The target is a DUF86 domain-containing protein from Maricaulaceae.

Target sequence: MSRRSDHDWLADVLAEATLLASAIDTVSIAQFRDDPILQRAVQHKLQTIGEAAGKTSDETLAAIPDVPWPQVRGMRNRIVHGYFGIDPKTIWRTAVEEVPALAKAVRAYLDRNA

Starting nanobody, numbered sequentially along the chain: EVQLVESGGGLVQPGGSLRLSCAASGVTFSIIYMGWFRQAPGKGREFVATHSGFEGITRTNYADSVKGRFTISRDNAGNSVYLQMNSLRAEDTAVYYCLFHENIPGRPFSAYKYWGQGTQVTVSS

Co-folded model of the target and the binder:
């Protein structure tokens, strides 16, 4: 029987988002476009974030209303089916600009509910 | 400029019903998430009901305290959300706020967020 709680899933989101932000923070869009291995690594982390969000209950996610959880949950499917998750510019922008905001919101929730 | 207008609040006896409405104007893209939240005096804002529709996936969810009594719905154009509140109780007394997320094309982890100004619901004999 699984013992994974919503807190555990959100901790996974935070951990993955934090690692992703650290990995990309000095990488320009030009460097990213020329690095297909890094592109796949970032895609995988975005997919993992989306999967963990998908396993978190809607009630818990509603307590973090500033995050667009439908889009976050949908990231796995978009990457798998070649939508926004394949375009290097969109992936890079997500990692650099949007993932830190997600991490901040999740960290604040976990701190309030520790 | 997006504006939200909430309506439908008021004073009602225990066991009564109210229907809240929240309408968005000035929407440029699509509304992908709609929620109702409430705040009782001296308490934090809490989740009541949400409705989302994104990439063909529709989800509706309710706080345990309102399941079976409240129903969230939206109009066909997707720019209005409703909360049908039946079997109202004193503990449902609160200011009710709607929240909309507007999709931002090309920004998969972001949305424009709009909060309504609130409508008072008072359940009292």
């Amino acid at each position: 029987m699984s013992r994974r709680s919503d807190h555990d899933w959100l901790a996974d989101v935070l951990a993955e988002a934090t690692l992703l932000a650290s990995a990309i923070d000095t990488v320009s869009i030009a460097q990213f476009r020329d690095d297909p291995i890094l592109q796949r690594a970032v895609q995988h982390k975005l997919q993992t974030i989306g999967e963990a969000a998908g396993k978190t209950s809607d009630e818990t996610l509603a307590a973090i209303p500033d995050v667009p959880w439908p889009q976050v949950r949908g990231m796995r499917n978009r990457i798998v089916h070649g939508y926004f998750g394949i375009d290097p510019k969109t992936i890079w922008r997500t990692a650099v600009e949007e993932v830190p905001a997600l991490a901040k919101a999740v960290r604040a929730y976990l701190d309030r509910n520790a | 400029e997006v504006q939200l207008v909430e309506s439908g609040g008021g004073l009602v006896q225990p066991g009564g019903s109210l229907r809240l409405s929240c309408a968005a104007s000035g929407v440029t893209f699509s509304i992908i998430y709609m929620g109702w939240f409430r705040q009782a005096p001296g308490k934090g804002r809490e989740f009541v009901a949400t409705h989302s529709g994104f990439e063909g996936i529709t989800r509706t969810n309710y706080a345990d305290s309102v399941k079976g009594r409240f129903t969230i719905s939206r109009d066909n154009a997707g720019n209005s959300v409703y909360l049908q509140m039946n079997s109202l109780r004193a503990e449902d007394t609160a200011v009710y706020y709607c929240l909309f997320h507007e999709n931002i094309p090309g920004r998969p982890f972001s949305a424009y967020k709009y909060w309504g100004q609130g409508t008072q619901v008072t359940v009292s004999s």

All structures and effects on binding described here are computed rather than measured.

Q: Does Ile32→Val + Gly106→Ala + Phe109→Tyr give the nanobody better affinity than the starting design has?

A: No, predicted affinity is much poorer. Tyr109 keeps phenylalanine's contacts and adds a hydrogen bond to the backbone of target Leu46, while Ala106 gains a backbone bond to target Arg93. However, Val32 only grazes target Gln71, which also loses its bond to binder Ser110. A hydroxyl may fit poorly in the largely hydrophobic pocket around position 109.

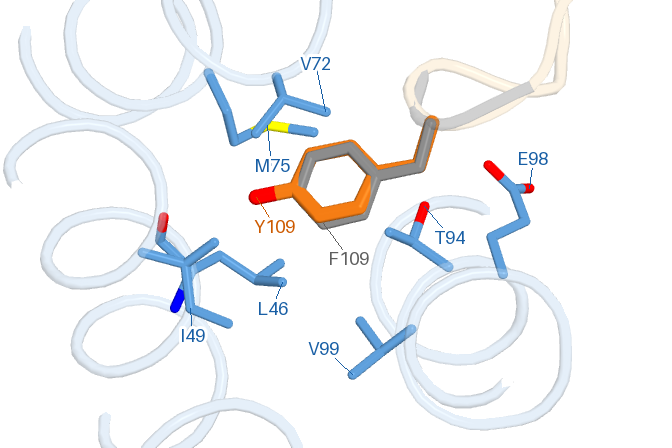
Phe109→Tyr near target Leu46, Val72 and Met75, with the old side chain gray, the new one orange and target residues blue. Only one of the repeated predictions is pictured each time, with dashes for its possible hydrogen bonds; the text follows the consensus of the predictions, so the two can differ.

Q: Is Thr50→Val + Phe54→Leu affinity-enhancing, affinity-reducing or neutral?

A: Affinity-reducing, by prediction. Val50 gains contact with target Asp58, but where Phe54 lies against target Pro70, Gln71 and Arg78, leucine reaches only Gln71. A flat ring probably covers this patch better.

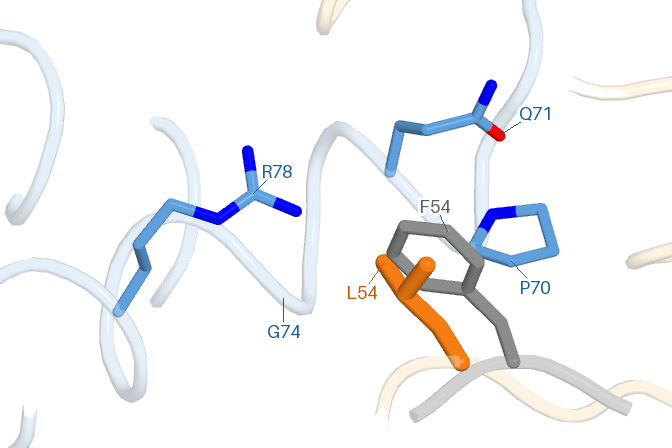
Phe54→Leu beside target Pro70, Gln71 and Arg78.

Q: Which label fits Glu55→Trp + Arg59→His + Asn103→Thr: beneficial, detrimental or neutral?

A: Strongly detrimental in the model, which finds no reliable binding arrangement. The mutations remove the charges behind two salt bridges, Glu55 to target Arg78 and Arg59 to target Asp58, a plausible cause.

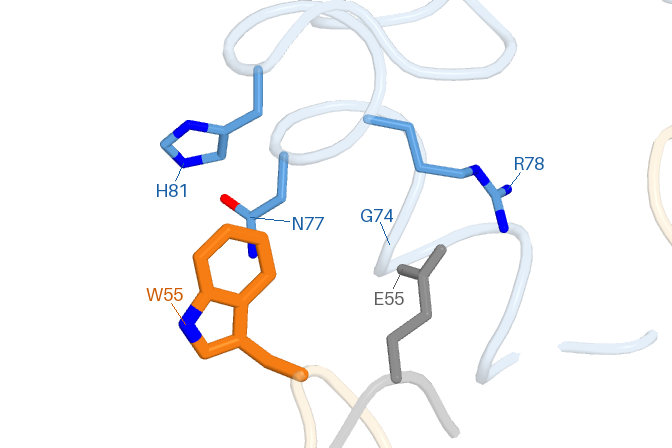
Glu55→Trp, overlaid on the earlier design's pose, with target Asn77 and Arg78.

Q: Glu55→Lys + Gly106→Leu: keep or toss, binding-wise?

A: Toss; predicted binding worsens sharply, and the mutant cannot be placed with confidence. Lysine would face target Arg78 with a like charge instead of a salt bridge, and leucine may restrict the binder's CDR3 loop.

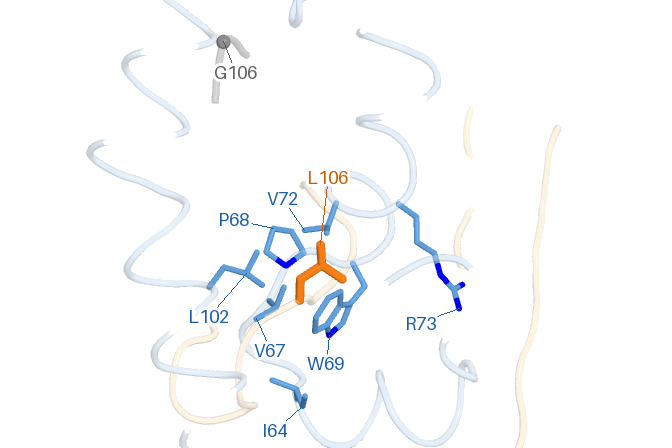
Gly106→Leu, overlaid on the earlier design's pose, with target Val67, Trp69 and Val72.

Q: Does Ser30→Arg + Pro108→Leu improve on the affinity of the best design so far?

A: Yes, predicted affinity is better, and both mutations carry forward. Leu108 keeps proline's contacts with target Met75 and Thr90, adds Thr94 and makes a backbone hydrogen bond to Glu98. Unlike proline, leucine has a backbone NH to donate. Position 30 makes no lasting contact, so Leu108 is the likelier contributor, though it is not tested alone.

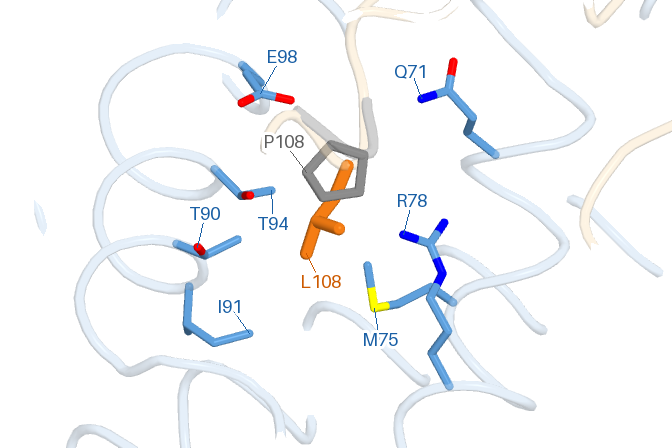
Pro108→Leu among target Met75, Thr90, Thr94 and Glu98.

Q: Does Ser52→Asn + Arg107→Ile enhance affinity, reduce it or leave it alone?

A: It greatly reduces modelled affinity. Asn52 still touches target Pro70. Ile107 rests against target Arg93 and Thr94 but cannot replace arginine's salt bridges to Glu97 and Glu98, suggesting that this acidic pair needs a positive partner.

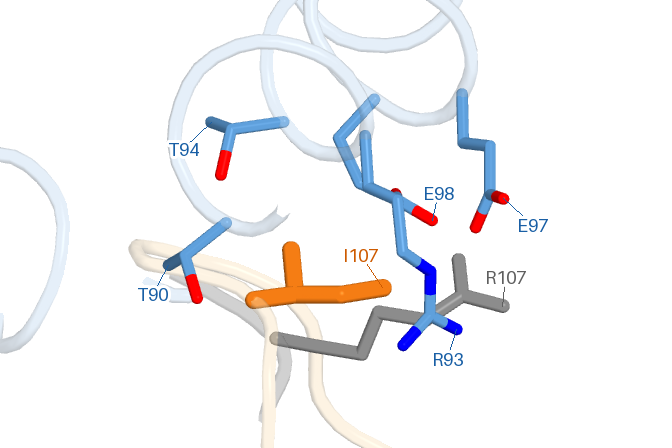
Arg107→Ile near target Arg93, Glu97 and Glu98.

Q: Is Tyr33→Lys + Arg107→Leu beneficial, detrimental or neutral?

A: Highly detrimental by prediction, with no dependable complex. Arg107's salt bridges are again forfeited, along with the Tyr33 ring that sits on target Pro70. Either loss could matter.

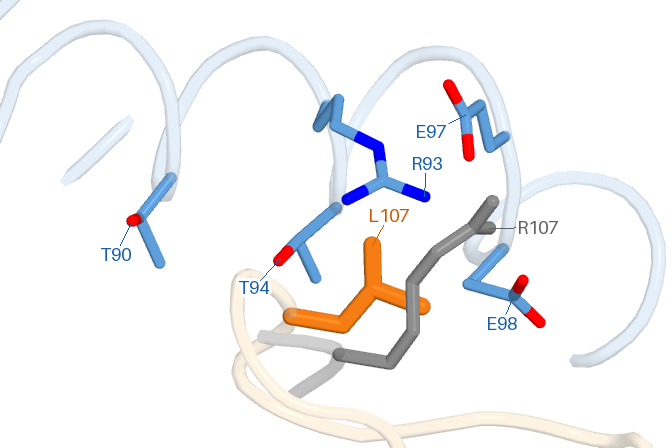
Arg107→Leu near target Arg93, Glu97 and Glu98.

Q: Gly53→Asp + Thr58→Val + Phe109→Leu: keep or toss?

A: Keep; computed binding improves, and all three join the best design so far. Leu109 retains target Val72, Met75, Thr94 and Glu98 but gives up Leu46, Ile49, Val99 and Leu102. Binder positions 53 and 58 have no stable target contact before or after. The contacts do not explain the gain.

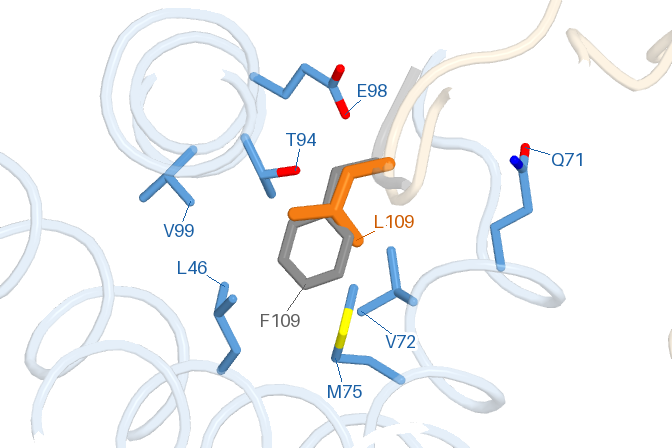
Phe109→Leu among target Val72, Met75, Thr94 and Glu98.

Q: Does Arg107→Glu + Leu108→Lys give better affinity?

A: No, expected affinity is far poorer, and the binding arrangement is uncertain. Glu107 would probably repel target Glu97 and Glu98, while Lys108 would bring a charge to the spot where leucine meets target Met75 and Arg78.

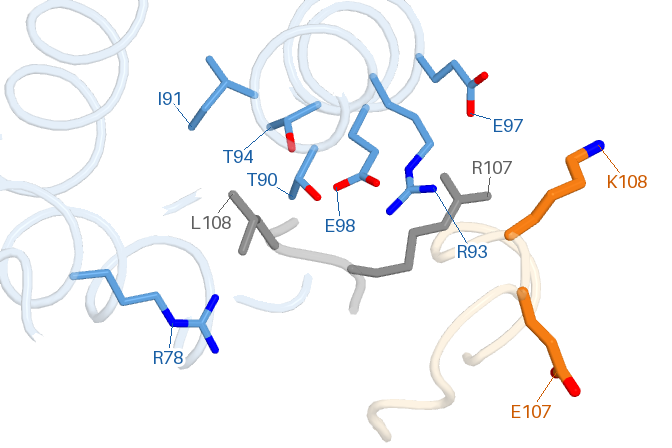
Arg107→Glu + Leu108→Lys, overlaid on the earlier design's pose, with target Arg78, Glu97 and Glu98.

Q: Is Ser52→Leu + Leu108→Met affinity-enhancing, affinity-reducing or neutral?

A: Strongly affinity-reducing in the model, with no trustworthy pose to explain why. Leucine may be too bulky for serine's place against target Pro70, or flexible methionine may fit less well than Leu108.

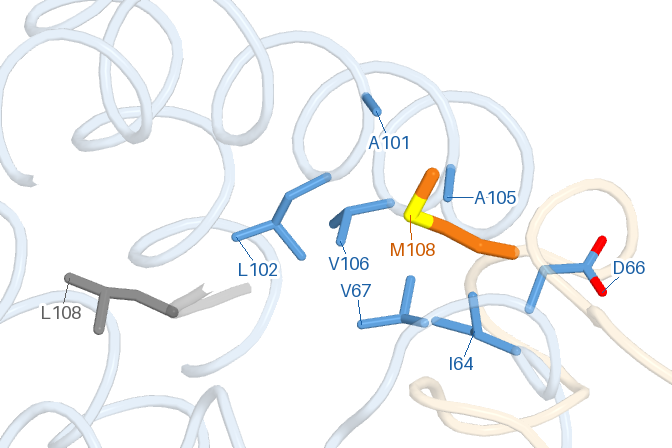
Leu108→Met, overlaid on the earlier design's pose, with target Ile64, Val67 and Leu102.

Q: Which label fits Glu55→Tyr + Leu108→Pro + Leu109→Phe: beneficial, detrimental or neutral?

A: Detrimental, by a wide predicted margin. Phe109 recovers most of its broader packing, but Tyr55 loses the salt bridge to target Arg78. Target Glu98 also loses its bond to the backbone at binder position 108 and its salt bridge to binder Arg107. These polar losses may drive the decline.

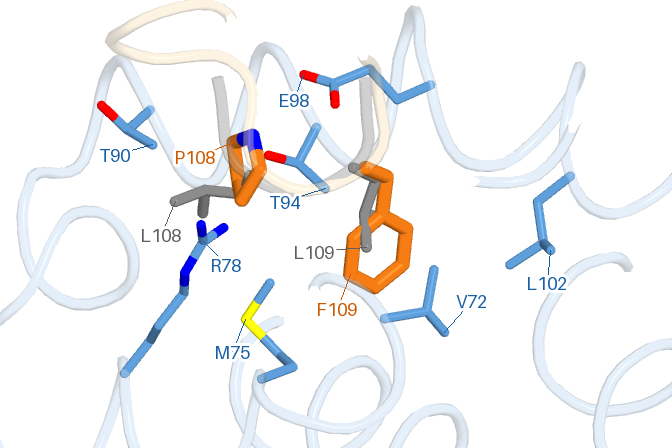
Leu108→Pro + Leu109→Phe among target Val72, Met75, Thr94 and Glu98.

Q: Phe54→Tyr + Asn103→Leu: keep or toss?

A: Keep; predicted binding improves, and both carry forward. Tyr54 preserves the ring's contact with target Pro70 and Gln71 and now hydrogen-bonds to Arg78. Position 103 only brushes target Gln71 either way, so the new bond is a plausible, though unisolated, cause.

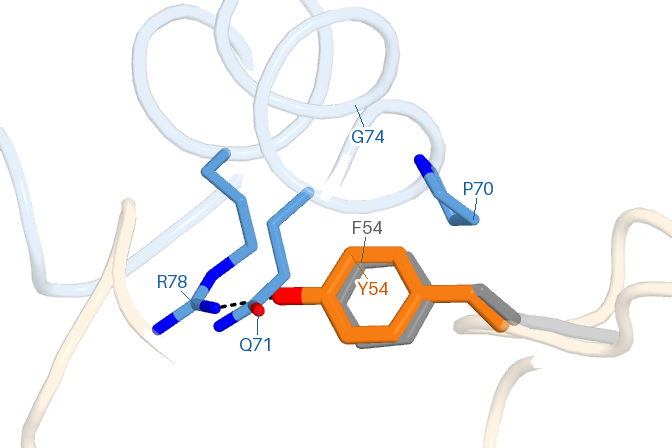
Phe54→Tyr beside target Pro70, Gln71 and Arg78.

Q: Does Tyr54→His + His101→Trp give better affinity than the best design so far has?

A: No, modelled affinity is poorer. His54 keeps tyrosine's partners and adds a hydrogen bond to target Gln71. Trp101 trades a bond to the backbone of target Pro65 for packing on Asp66, Val67 and Pro68. That trade may be costly, as may the loss of binder Leu108's bond to target Glu98.

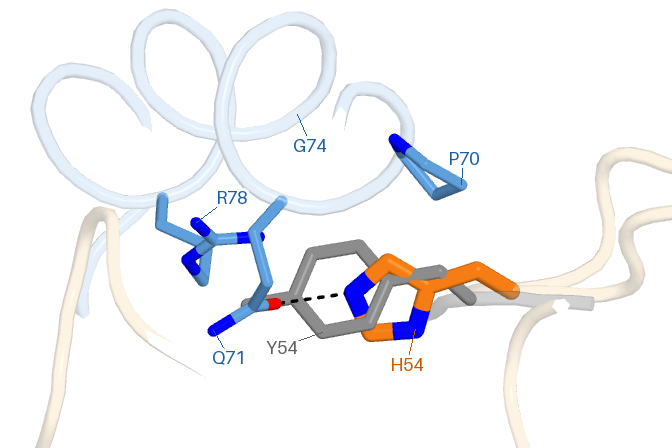
Tyr54→His beside target Pro70, Gln71 and Arg78.

Q: Is Leu103→Pro + Ser110→Ile affinity-enhancing, affinity-reducing or neutral?

A: About neutral by prediction, so neither mutation is adopted. Position 103 stays peripheral, and Ile110 keeps serine's contact with target Glu98 and backbone bond to Gln71. A backbone bond can survive a side-chain swap, which may explain the tolerance here.

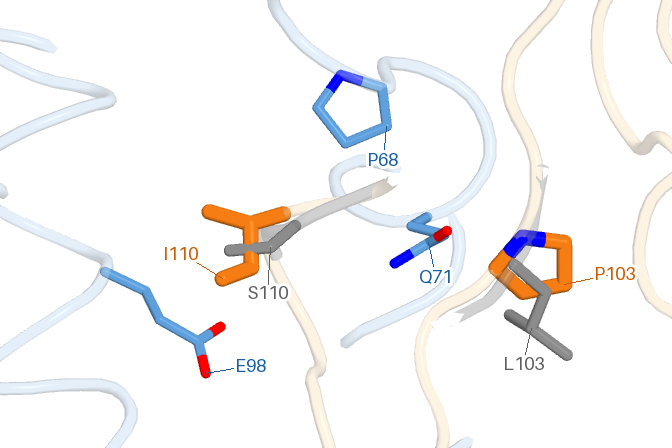
Leu103→Pro + Ser110→Ile near target Pro68, Gln71 and Glu98.

Q: Is Ser52→Asn + Ile57→Val + Leu108→Phe beneficial, detrimental or neutral?

A: Detrimental, as computed. Asn52 stays on target Pro70, and Val57 loses only a faint contact with target Asn77. Phe108 leaves target Met75 and Phe84 for Arg78, while binder Arg107 loses its salt bridge to target Glu98. The larger ring may shift the loop.

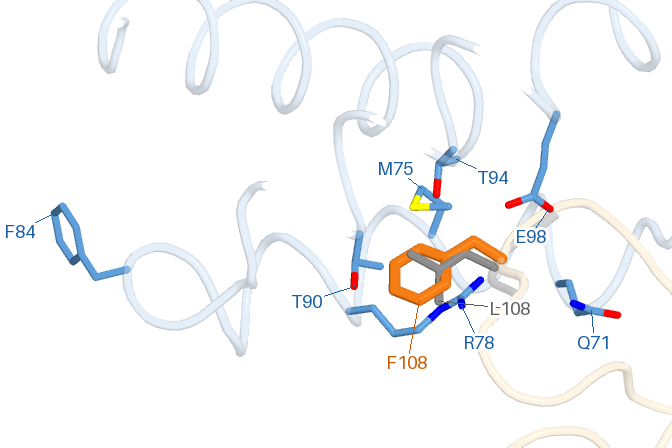
Leu108→Phe among target Met75, Arg78, Phe84 and Thr90.

Q: Tyr54→Lys + Arg59→Lys + Arg107→Leu: keep or toss?

A: Toss; predicted binding is far worse, and no convincing complex emerges. Lys59 could still pair with target Asp58, but Lys54 would put a positive charge by target Arg78, and Leu107 cannot form salt bridges with the target's glutamates.

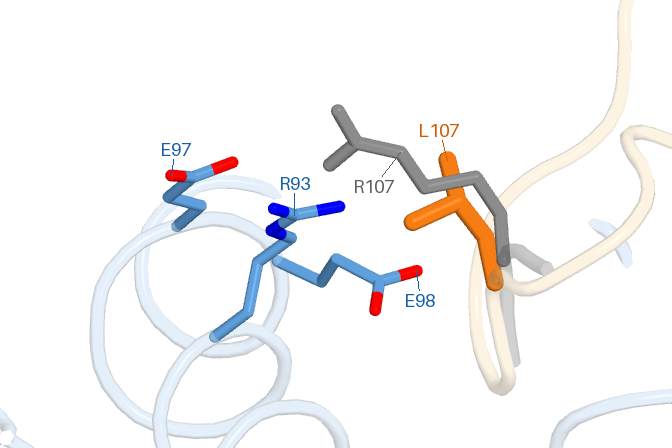
Arg107→Leu beside target Arg93, Glu97 and Glu98.

Q: Does Tyr54→Leu + Ser110→Tyr give better affinity?

A: No, expected affinity is poorer. Tyr110 keeps serine's contacts, and Leu54 still touches target Pro70 and Gln71. The likely costs are the lost hydrogen bond to target Arg78 and the lost salt bridge between binder Arg107 and target Glu97.

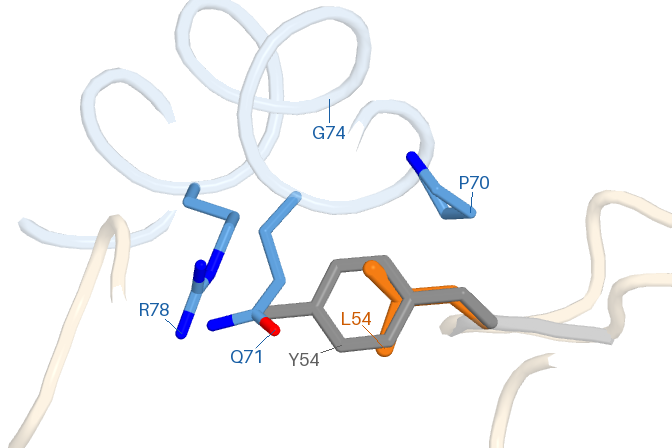
Tyr54→Leu beside target Pro70, Gln71 and Arg78.

Q: Does Arg59→Gln + His101→Arg enhance affinity, reduce it or leave it alone?

A: It reduces predicted affinity. Gln59 exchanges the salt bridge with target Asp58 for a hydrogen bond to Arg73. Arg101 bonds to the target backbone at Asp66 and Val67 as well as Pro65, but binder Tyr54 loses its bond to target Arg78. The new bonds apparently fail to repay the losses.

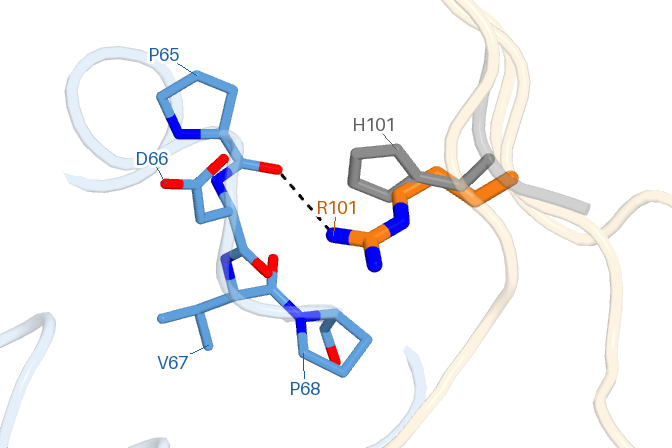
His101→Arg along target Pro65, Asp66, Val67 and Pro68.

Q: Which label fits Tyr54→Asp + Ser110→Arg: beneficial, detrimental or neutral?

A: Strongly detrimental in the model. Asp54 gains a salt bridge to target Arg78 but no longer covers Gln71. Arg110 keeps serine's contacts, while neighboring Leu109 stops packing against target Glu98. Charge pairing may be a poor substitute for the ring, although Arg110 could share the blame.

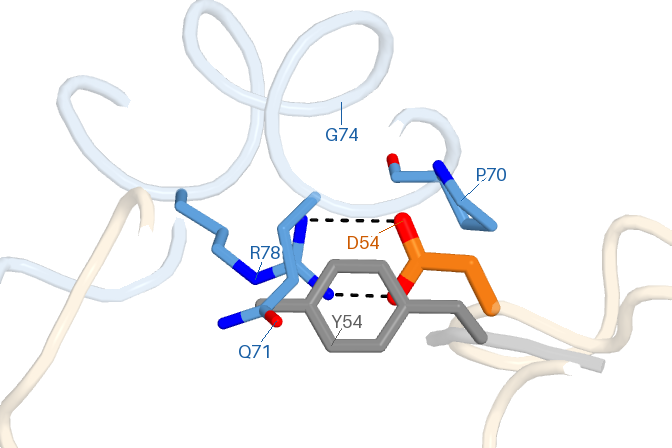
Tyr54→Asp beside target Pro70, Gln71 and Arg78.

The best design overall carries Ser30→Arg + Gly53→Asp + Phe54→Tyr + Thr58→Val + Asn103→Leu + Pro108→Leu + Phe109→Leu. It is predicted to bind far better than the starting nanobody, with a confidently modelled interface.

Final sequence: EVQLVESGGGLVQPGGSLRLSCAASGVTFRIIYMGWFRQAPGKGREFVATHSDYEGIVRTNYADSVKGRFTISRDNAGNSVYLQMNSLRAEDTAVYYCLFHELIPGRLLSAYKYWGQGTQVTVSS

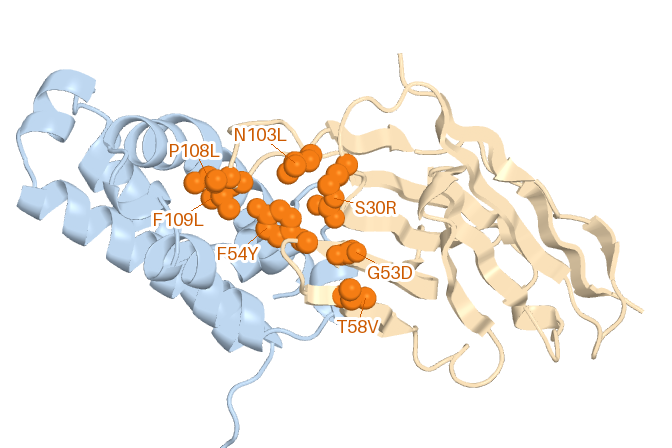
The final complex, with the target pale blue, the binder pale orange and side chains that differ from the start as orange spheres.

The predictions favor a binder anchored by CDR3 positions 107 to 110. Arginine at 107 pairs with target Glu97 and Glu98. Leucines at 108 and 109 provide medium-sized hydrophobic cover for target Val72, Met75, Phe84, Thr90 and Thr94, while the loop makes backbone hydrogen bonds to target Gln71 and Glu98.

In CDR2, they favor a small serine at 52 and a tyrosine at 54 that covers target Pro70 and Gln71 while bonding to Arg78. Binder Glu55 and Arg59 complement the charges of target Arg78 and Asp58. Elsewhere, binder Tyr33 on target Pro70 and binder His101 at target Pro65 appear worth preserving.

They disfavor removing the charges at binder positions 55, 59 and 107, replacing the six-membered ring at 54, enlarging 52 or 101, and exchanging Leu108 for proline, lysine, methionine or phenylalanine. Extra contacts alone do not ensure better predicted binding. Because every mutant combines mutations, each preference at a single position remains an inference.